Tuning a nanobody against a bacterial phosphatase domain

A glutamate on one of the target's helices meets a pair of arginines from the binder, right beside a patch of hydrophobic side chains. The target is a phosphotyrosine protein phosphatase I domain-containing protein from a Cytophagaceae bacterium, and the binder is a nanobody. All structures and binding effects here are computed, and none is measured.

Target: MKKNILIVCDNNTLYSKLAEAYFKKYAGHWKNIFSAGINIDSVLVSETLKVILAEDNLESTIDYTLKSVKEYNLNSFDYIIALTEQSFNDLKKELPEDRIILVNIETIRGQKMNSLESINDKIKLELFEFVKKGPIKRWLELN

Starting nanobody: EVQLVESGGGLVQAGGSLRLSCVASGIIISNYAMAWYRQPPGNERDWVATIYRSRMKYADSVKGRFTVSRDNAKNTLYLQMNSLEPEDTATYYCWDIGNQIWGQGTLVTVSS

This is the structural model for those sequences.
């Protein structure tokens, strides 16, 4: 049975959608990948996100509709990945800490991340460290 | 600290041309997707164009008339606007999606 993974950021506009697209490309055969935001904003980013994803031929891999965590049954996910301290803290209000994996994309050792590529690389690396065997290992080998 | 400063707006007659500039500091714009948006008077901001790496995309309303580009050595984003029409009247903003930072905008007024 395929594992269900939810990727969460403060808003479902850029980073959680990017993470969803990359994970679907490399693990979507073995995993069900979803993304959501703690809040839904009216930021008009979908056209820019399509341009970013087109560089890797991923623009058709995701649903560009913004999704709130409130639209999901959070207990139905095998893994929940929070991309920021804020989203992690908000999720802790609803779930035990051991159900949530923090992958902080805002900093590396207190320094702000400086490019989209470095953020995507951190997401890939942290998932590999969390899932040391199986389909995620195959995904990392393709990079 | 990331800052984006737009310039090059002004008053132009229909059919004319303008080039907008957006000078960035605190980031290297080639590491990010950069975009132009515009806000017509009394309306919401509309997407105009995006550049990421070698790929550019335009709103249908400006395709063929506007060109987005950048000069990496000057860390500057450009919007070349040709065949301007009164409907292009708006405040134009550059935007850095990675840091979710807006500039202060530059006003373009196209007179008939």
């Amino acid at each position: 049975m395929k594992k269900n993974i939810l990727i969460v950021c403060d808003n479902n506009t850029l980073y959680s959608k990017l993470a969803e697209a990359y994970f679907k490309k490399y693990a979507g055969h073995w995993k069900n990948i979803f993304s959501a935001g703690i809040n839904i904003d009216s930021v008009l980013v979908s056209e820019t996100l399509k341009v970013i994803l087109a560089e890797d031929n991923l623009e058709s891999t995701i649903d560009y509709t913004l999704k709130s965590v409130k639209e999901y049954n959070l207990n139905s996910f095998d893994y929940i990945i929070a991309l920021t301290e804020q989203s992690f803290n908000d999720l802790k209000k609803e779930l035990p800490e051991d159900r949530i994996i923090l992958v902080n994309i805002e900093t590396i050792r207190g320094q702000k991340m400086n490019s989209l590529e470095s953020i995507n690389d951190k997401i890939k690396l942290e998932l590999f460290e969390f899932v040391k065997k199986g389909p995620i290992k195959r995904w990392l080998e393709l990079n | 600290e990331v800052q984006l400063v737009e310039s090059g707006g002004g008053l132009v007659q229909a059919g004319g041309s303008l080039r907008l500039s957006c000078v960035a500091s605190g980031i290297i714009i080639s590491n990010y997707a950069m975009a132009w948006y515009r806000q017509p008077p009394g309306n919401e901001r509309d997407w105009v164009a995006t550049i990421y790496r070698s790929r550019m995309k335009y709103a249908d309303s400006v395709k063929g008339r506007f060109t987005v580009s950048r000069d990496n050595a000057k860390n500057t984003l450009y919007l070349q606007m040709n065949s301007l029409e009164p409907e292009d009247t708006a405040t134009y903003y550059c935007w850095d999606i990675g840091n979710q930072i807006w500039g202060q905008g530059t006003l373009v007024t196209v007179s008939s």

Residues are numbered sequentially along each chain, without an antibody numbering scheme. The glutamate is target E55, and the arginines are binder R53 and R55. Each mutant is built on the current lead and compared with it, beginning with the starting nanobody.

What happens to binding in the A33S, N99D mutant? Prediction: it likely drops sharply. Binder A33 in CDR1 rests against target I52, and N99 in CDR3 hydrogen-bonds to target K112. The mutant cannot be placed reliably, so its contacts are unknown. A hydroxyl may suit the isoleucine poorly, but either mutation could be responsible.

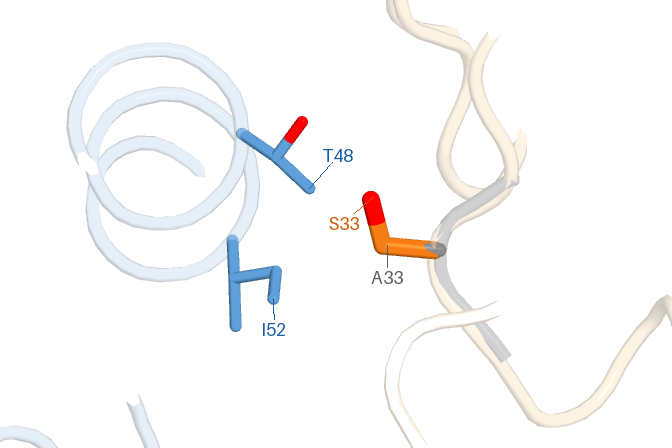
A33S, laid onto the earlier design's pose, near target T48 and I52, with the old side chain gray, the new one orange and target residues blue. Dashes in these pictures mark polar contacts in a single prediction; the text goes by what most predictions agree on, which may be fewer bonds.

How should I97M rank against the current lead? Prediction: below it. In CDR3, I97 nestles among target L14, V45, T48 and I52. Methionine trades V45 and T48 for Y15 and L116, while binder Y32 loses its hydrogen bond to the target N114 backbone. A compact, branched side chain seems to fit better than a long, flexible one.

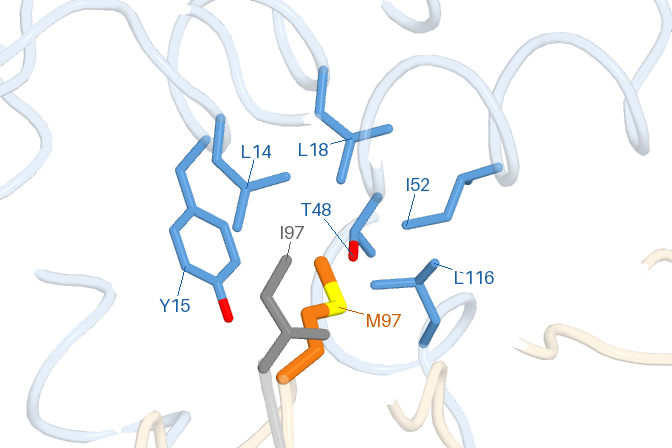
I97M, with the old binder laid onto the new pose, among target L14, Y15, L18, T48, I52 and L116.

Does K57A impair binding? Prediction: no, it improves binding. This CDR2 lysine forms a salt bridge with target E47 and leans on V51, but also lies near the target's positive K50. Alanine only grazes V51, and binder Y37 gains contact with target V43. Relief from repulsion may outweigh the lost salt bridge. K57A joins the lead.

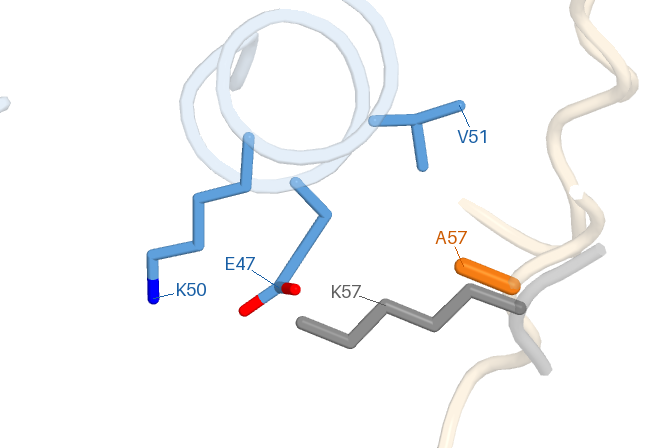
K57A beside target E47, K50 and V51.

Could N31S give the target a stronger partner? Prediction: no, a weaker one. In CDR1, N31 touches target S115 and hydrogen-bonds to the backbone of N114, while its own backbone bonds to that of L116. Serine keeps only the S115 contact, which may loosen the loop in this design.

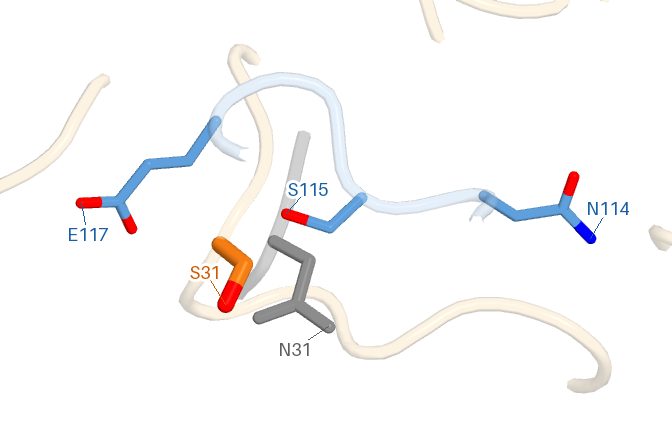
N31S near target N114, S115 and E117.

What happens to binding with R55S? Prediction: it likely goes down. Binder R55 in CDR2 lies along target A54 and E55, bonding to the backbone of the first and forming a salt bridge with the second. Serine offers just a hydrogen bond to E55, probably a poor substitute for arginine's reach and charge.

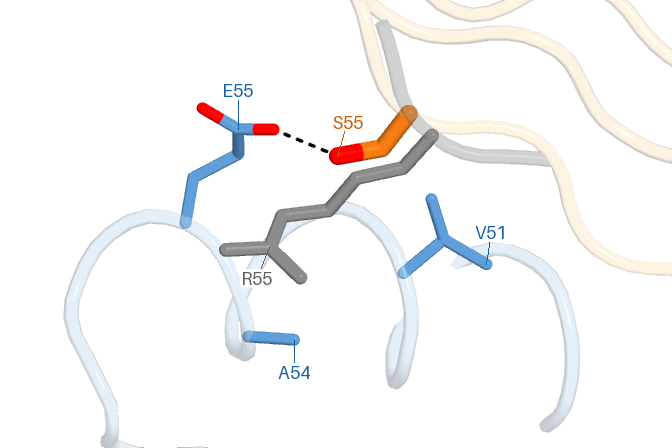
R55S near target V51, A54 and E55.

Where should N31Q rank against the current lead? Prediction: below it. Glutamine retains the contacts with target S115 and L116 but misses the hydrogen bond to N114. Its extra carbon may misplace the amide, though that alone need not explain the result.

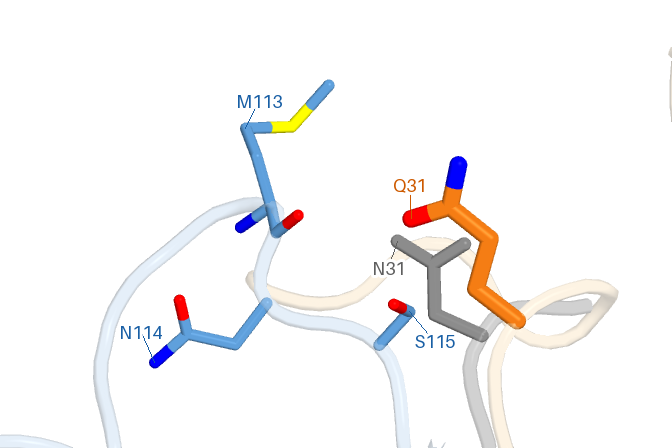
N31Q near target M113, N114 and S115.

Does the pair Y32N, I97D impair binding? Prediction: yes, severely. In the lead, Y32 of CDR1 lies against target N114 and S115, and I97 against L14, V45 and T48. No dependable pose emerges for the mutant. Burying a charge at binder position 97 is a plausible culprit, but the two mutations are not separated.

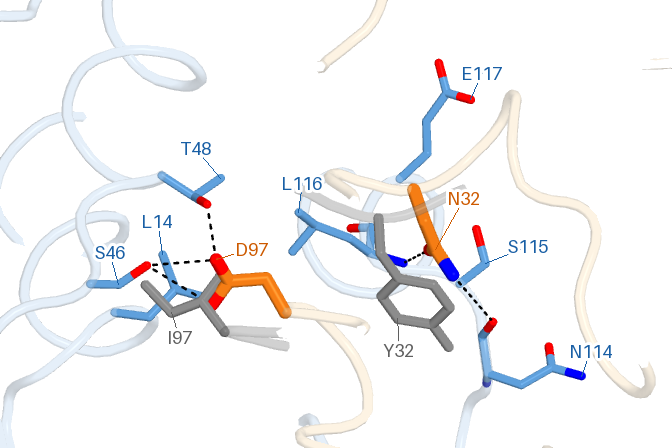
I97D and Y32N with target L14, S46, T48 and N114 through E117.

Would A57V make a stronger partner? Prediction: no, a far weaker one. Binder A57 just brushes target V51, and with valine the model finds no trustworthy arrangement. Since the longer lysine is accommodated here, branching near the backbone may matter more than size, but there are no contacts to confirm it.

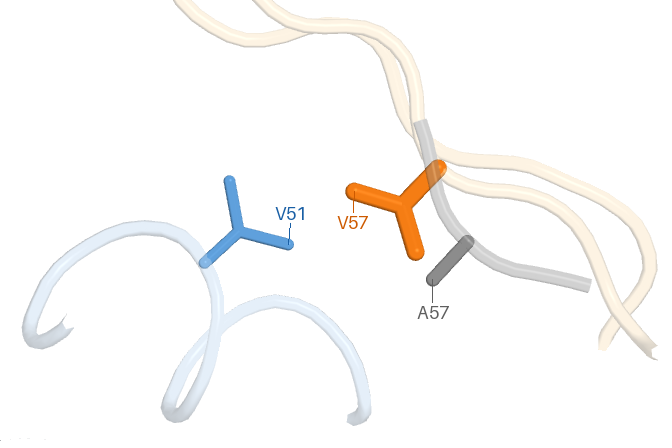
A57V beside target V51.

What happens to binding in the G98L mutant? Prediction: it likely goes up. G98 in CDR3 contributes only a backbone hydrogen bond to target Y15. Leucine gives that up and settles against target L14, Y15 and I119, while binder Y32 slips off S115. Covering more hydrophobic surface probably repays those losses. The lead now carries K57A and G98L.

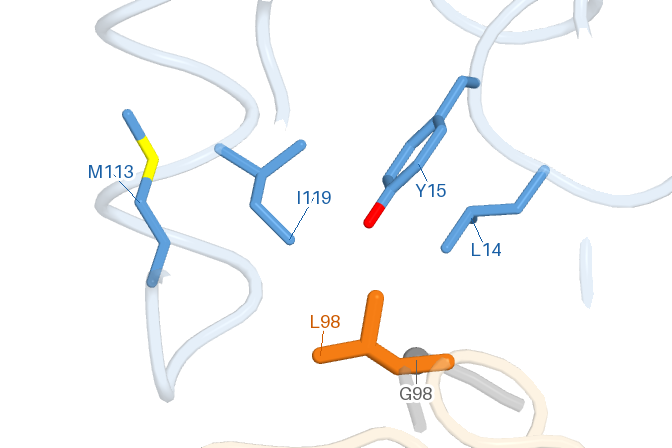
G98L among target L14, Y15, M113 and I119.

How should N31H rank against the current lead? Prediction: about level. Histidine keeps the contact with target S115 and the backbone bond to L116, but loses the bond to N114. Glutamine shows the same pattern yet fares worse in the earlier lead, so these contacts do not explain the difference. The lead keeps N31.

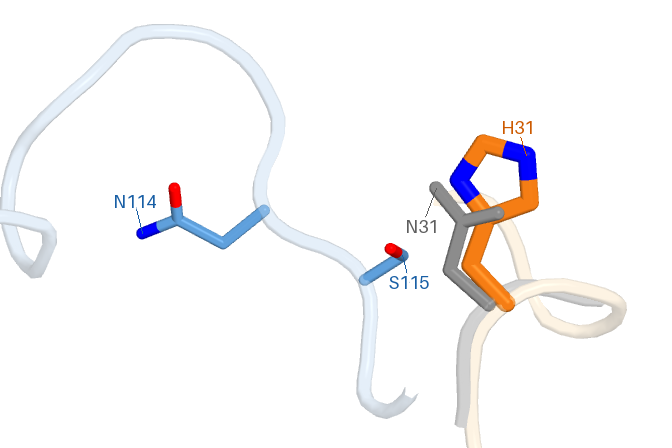
N31H near target N114 and S115.

Does the pair Y32D, A35V impair binding? Prediction: no, it improves binding. Aspartate gives up tyrosine's hold on target N114 and only skims L116. Also in CDR1, valine makes firm contact with target T48, which alanine hardly reaches. Binder I97 exchanges target L49 for L116, and L98 leaves L14 and Y15, lying against S115, L116 and I119. A snugger fit at T48 may help, but neither mutation can be credited alone. Both join the lead.

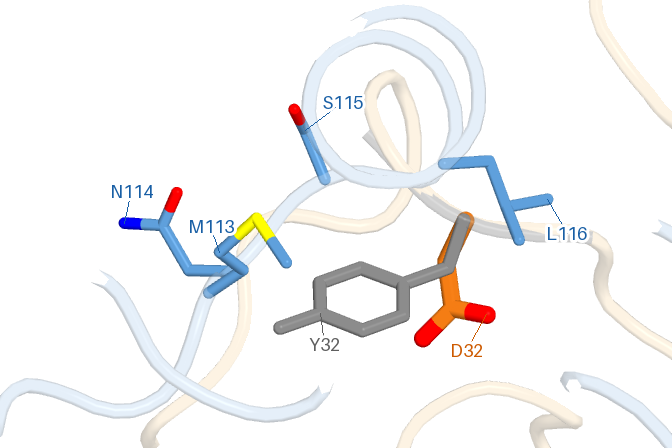
Y32D near target M113, N114, S115 and L116.

Could I97E give the target a stronger partner? Prediction: no, a much weaker one. Glutamate still touches target L14 and T48 and adds hydrogen bonds to S46 and T48, but abandons I52 and L116. Binder V35 loses target T48, and Y37 loses V43 and L44. The new bonds apparently cannot pay for a charge in hydrophobic surroundings, in keeping with the I97D pair.

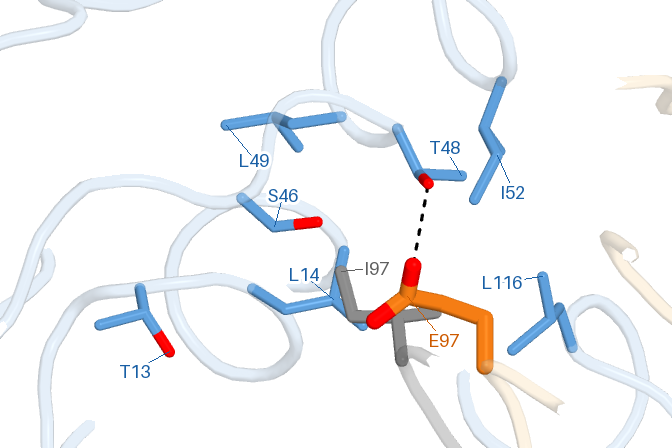
I97E among target T13, L14, S46, T48, L49, I52 and L116.

What happens to binding with L98F? Prediction: it likely falls steeply. Phenylalanine keeps target I119 and reaches L14, Y15, L18, I52 and N120, but the whole pose shifts. Binder N31 loses target S115 and L116, and binder Y52 leaves L116 for V51 and N120. The ring seems to gain its contacts by displacing the rest of the nanobody.

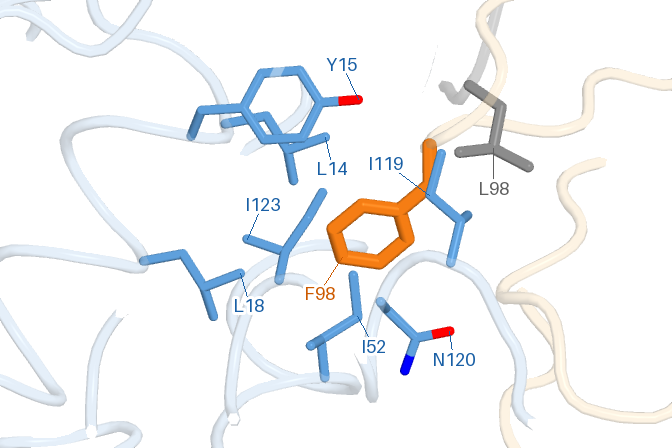
L98F among target L14, Y15, L18, I52, I119, N120 and I123.

Where should V35F rank against the current lead? Prediction: far below it. The ring adds target L44 to valine's T48 contact, but its neighbors rearrange. Binder Y37 moves its hydrogen bond from the backbone of target L44 to that of V43, and W47 gains V45 and T48. Binder T50 loses its bond to T48 and its contact with V51. Crowding is the likely cause.

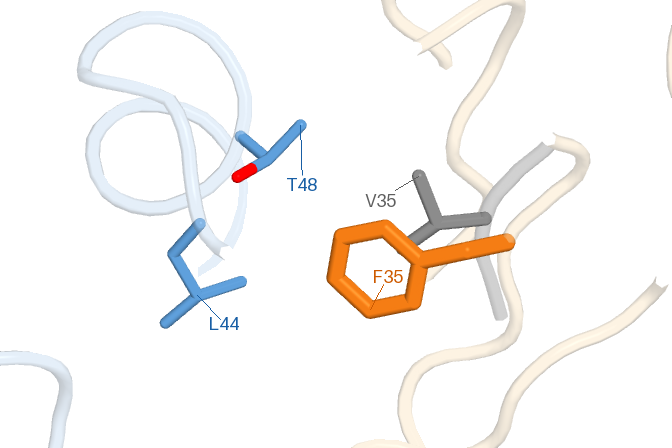
V35F beside target L44 and T48.

Does the pair N31L, V35L impair binding? Prediction: yes, binding is impaired. L31 makes no lasting contact, forfeiting target S115 and L116. L35 still touches target T48, but binder Y37 switches from L44 to V43, as with V35F. Binder T50 loses target V51 and W95 loses V45, although Y52 and W47, respectively, pick them up. Either mutation, or both, could carry the cost.

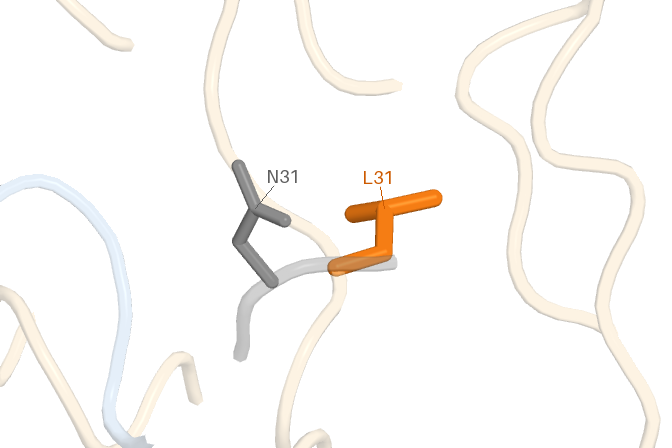
N31L, with the old binder laid onto the new pose and no target residue close enough to draw.

Would R55G make a stronger partner? Prediction: no, a weaker one. Glycine hardly reaches target V51 and E55, and the E55 salt bridge and A54 backbone bond disappear. Binder V35, Y37 and T50 also lose contacts. Together with R55S, this suggests that arginine anchors this edge of the interface.

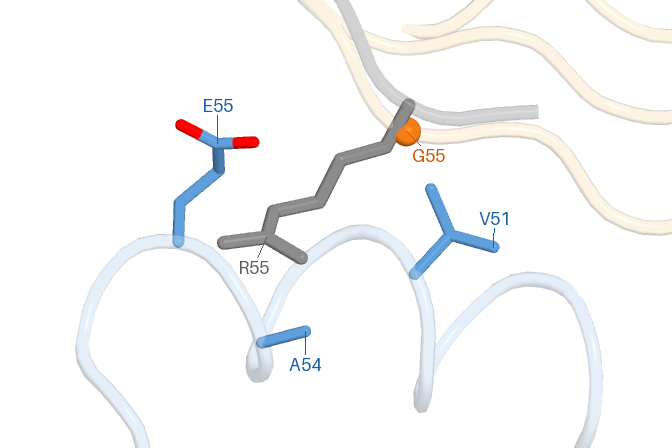
R55G near target V51, A54 and E55.

What happens to binding in the N31K mutant? Prediction: it likely stays put. In this lead, N31 no longer bonds to target N114. Lysine preserves the S115 contact and the backbone bond to L116, and its charge finds no partner. The lead is unchanged.

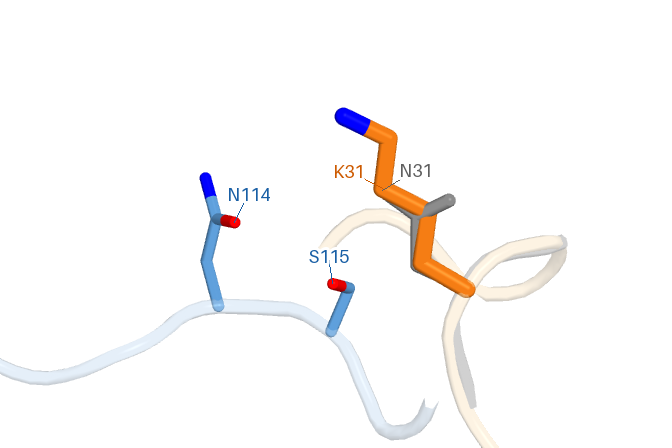
N31K near target N114 and S115.

How should N31S rank against the lead as it now stands? Prediction: about level. Unlike in its earlier test, serine keeps the backbone bond to target L116 as well as the S115 contact, and there is no N114 bond to lose. The cost of a mutation appears to depend on the design around it. N31 stays.

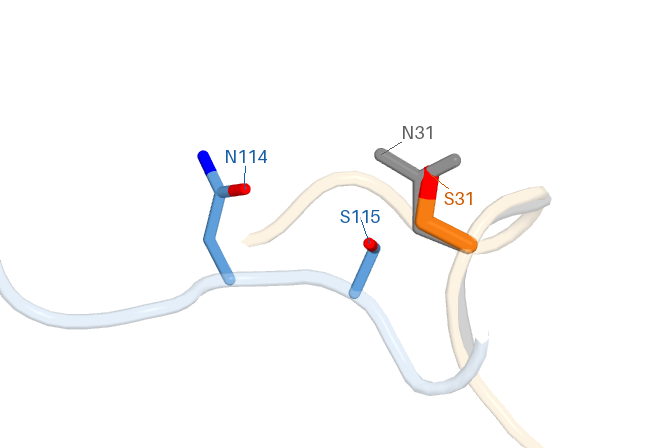
N31S near target N114 and S115.

The best design overall carries Y32D, A35V, K57A and G98L. It is predicted to bind far better than the starting nanobody, and its interface is modelled with confidence.

Final nanobody: EVQLVESGGGLVQAGGSLRLSCVASGIIISNDAMVWYRQPPGNERDWVATIYRSRMAYADSVKGRFTVSRDNAKNTLYLQMNSLEPEDTATYYCWDILNQIWGQGTLVTVSS

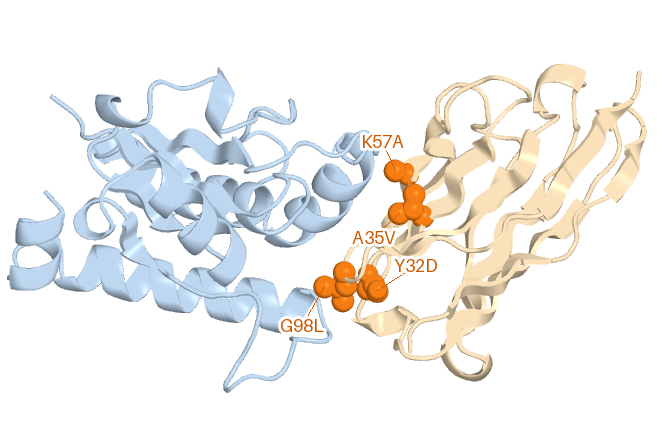
The final complex, with the target pale blue, the binder pale orange and the side chains that differ from the start as orange spheres.

So what does this target want? The predictions favor medium-sized aliphatic side chains in CDR3: isoleucine at binder position 97 against target L14, T48, I52 and L116, and leucine at 98 against S115, L116 and I119. They favor arginine at binder 55 for target A54 and E55, and alanine at 57, near target K50 and V51. Valine at binder 35, against target T48, is favored together with aspartate at 32. In the later leads, binder 31 accepts several polar side chains, each preserving the backbone bond to target L116.

Other binder contacts are never tested singly. A33 meets target I52, Y37 meets V43 and L44, T50 meets T48 and V51, and W95 meets V43 and V45. Binder Y52 and R53 both reach target E55, and N99 bonds to K112.

The predictions disfavor an acid or methionine at binder 97, phenylalanine at 35 or 98, valine at 57 and a short side chain at 55. Added contacts seem to help only when the rest of the interface can stay largely in place.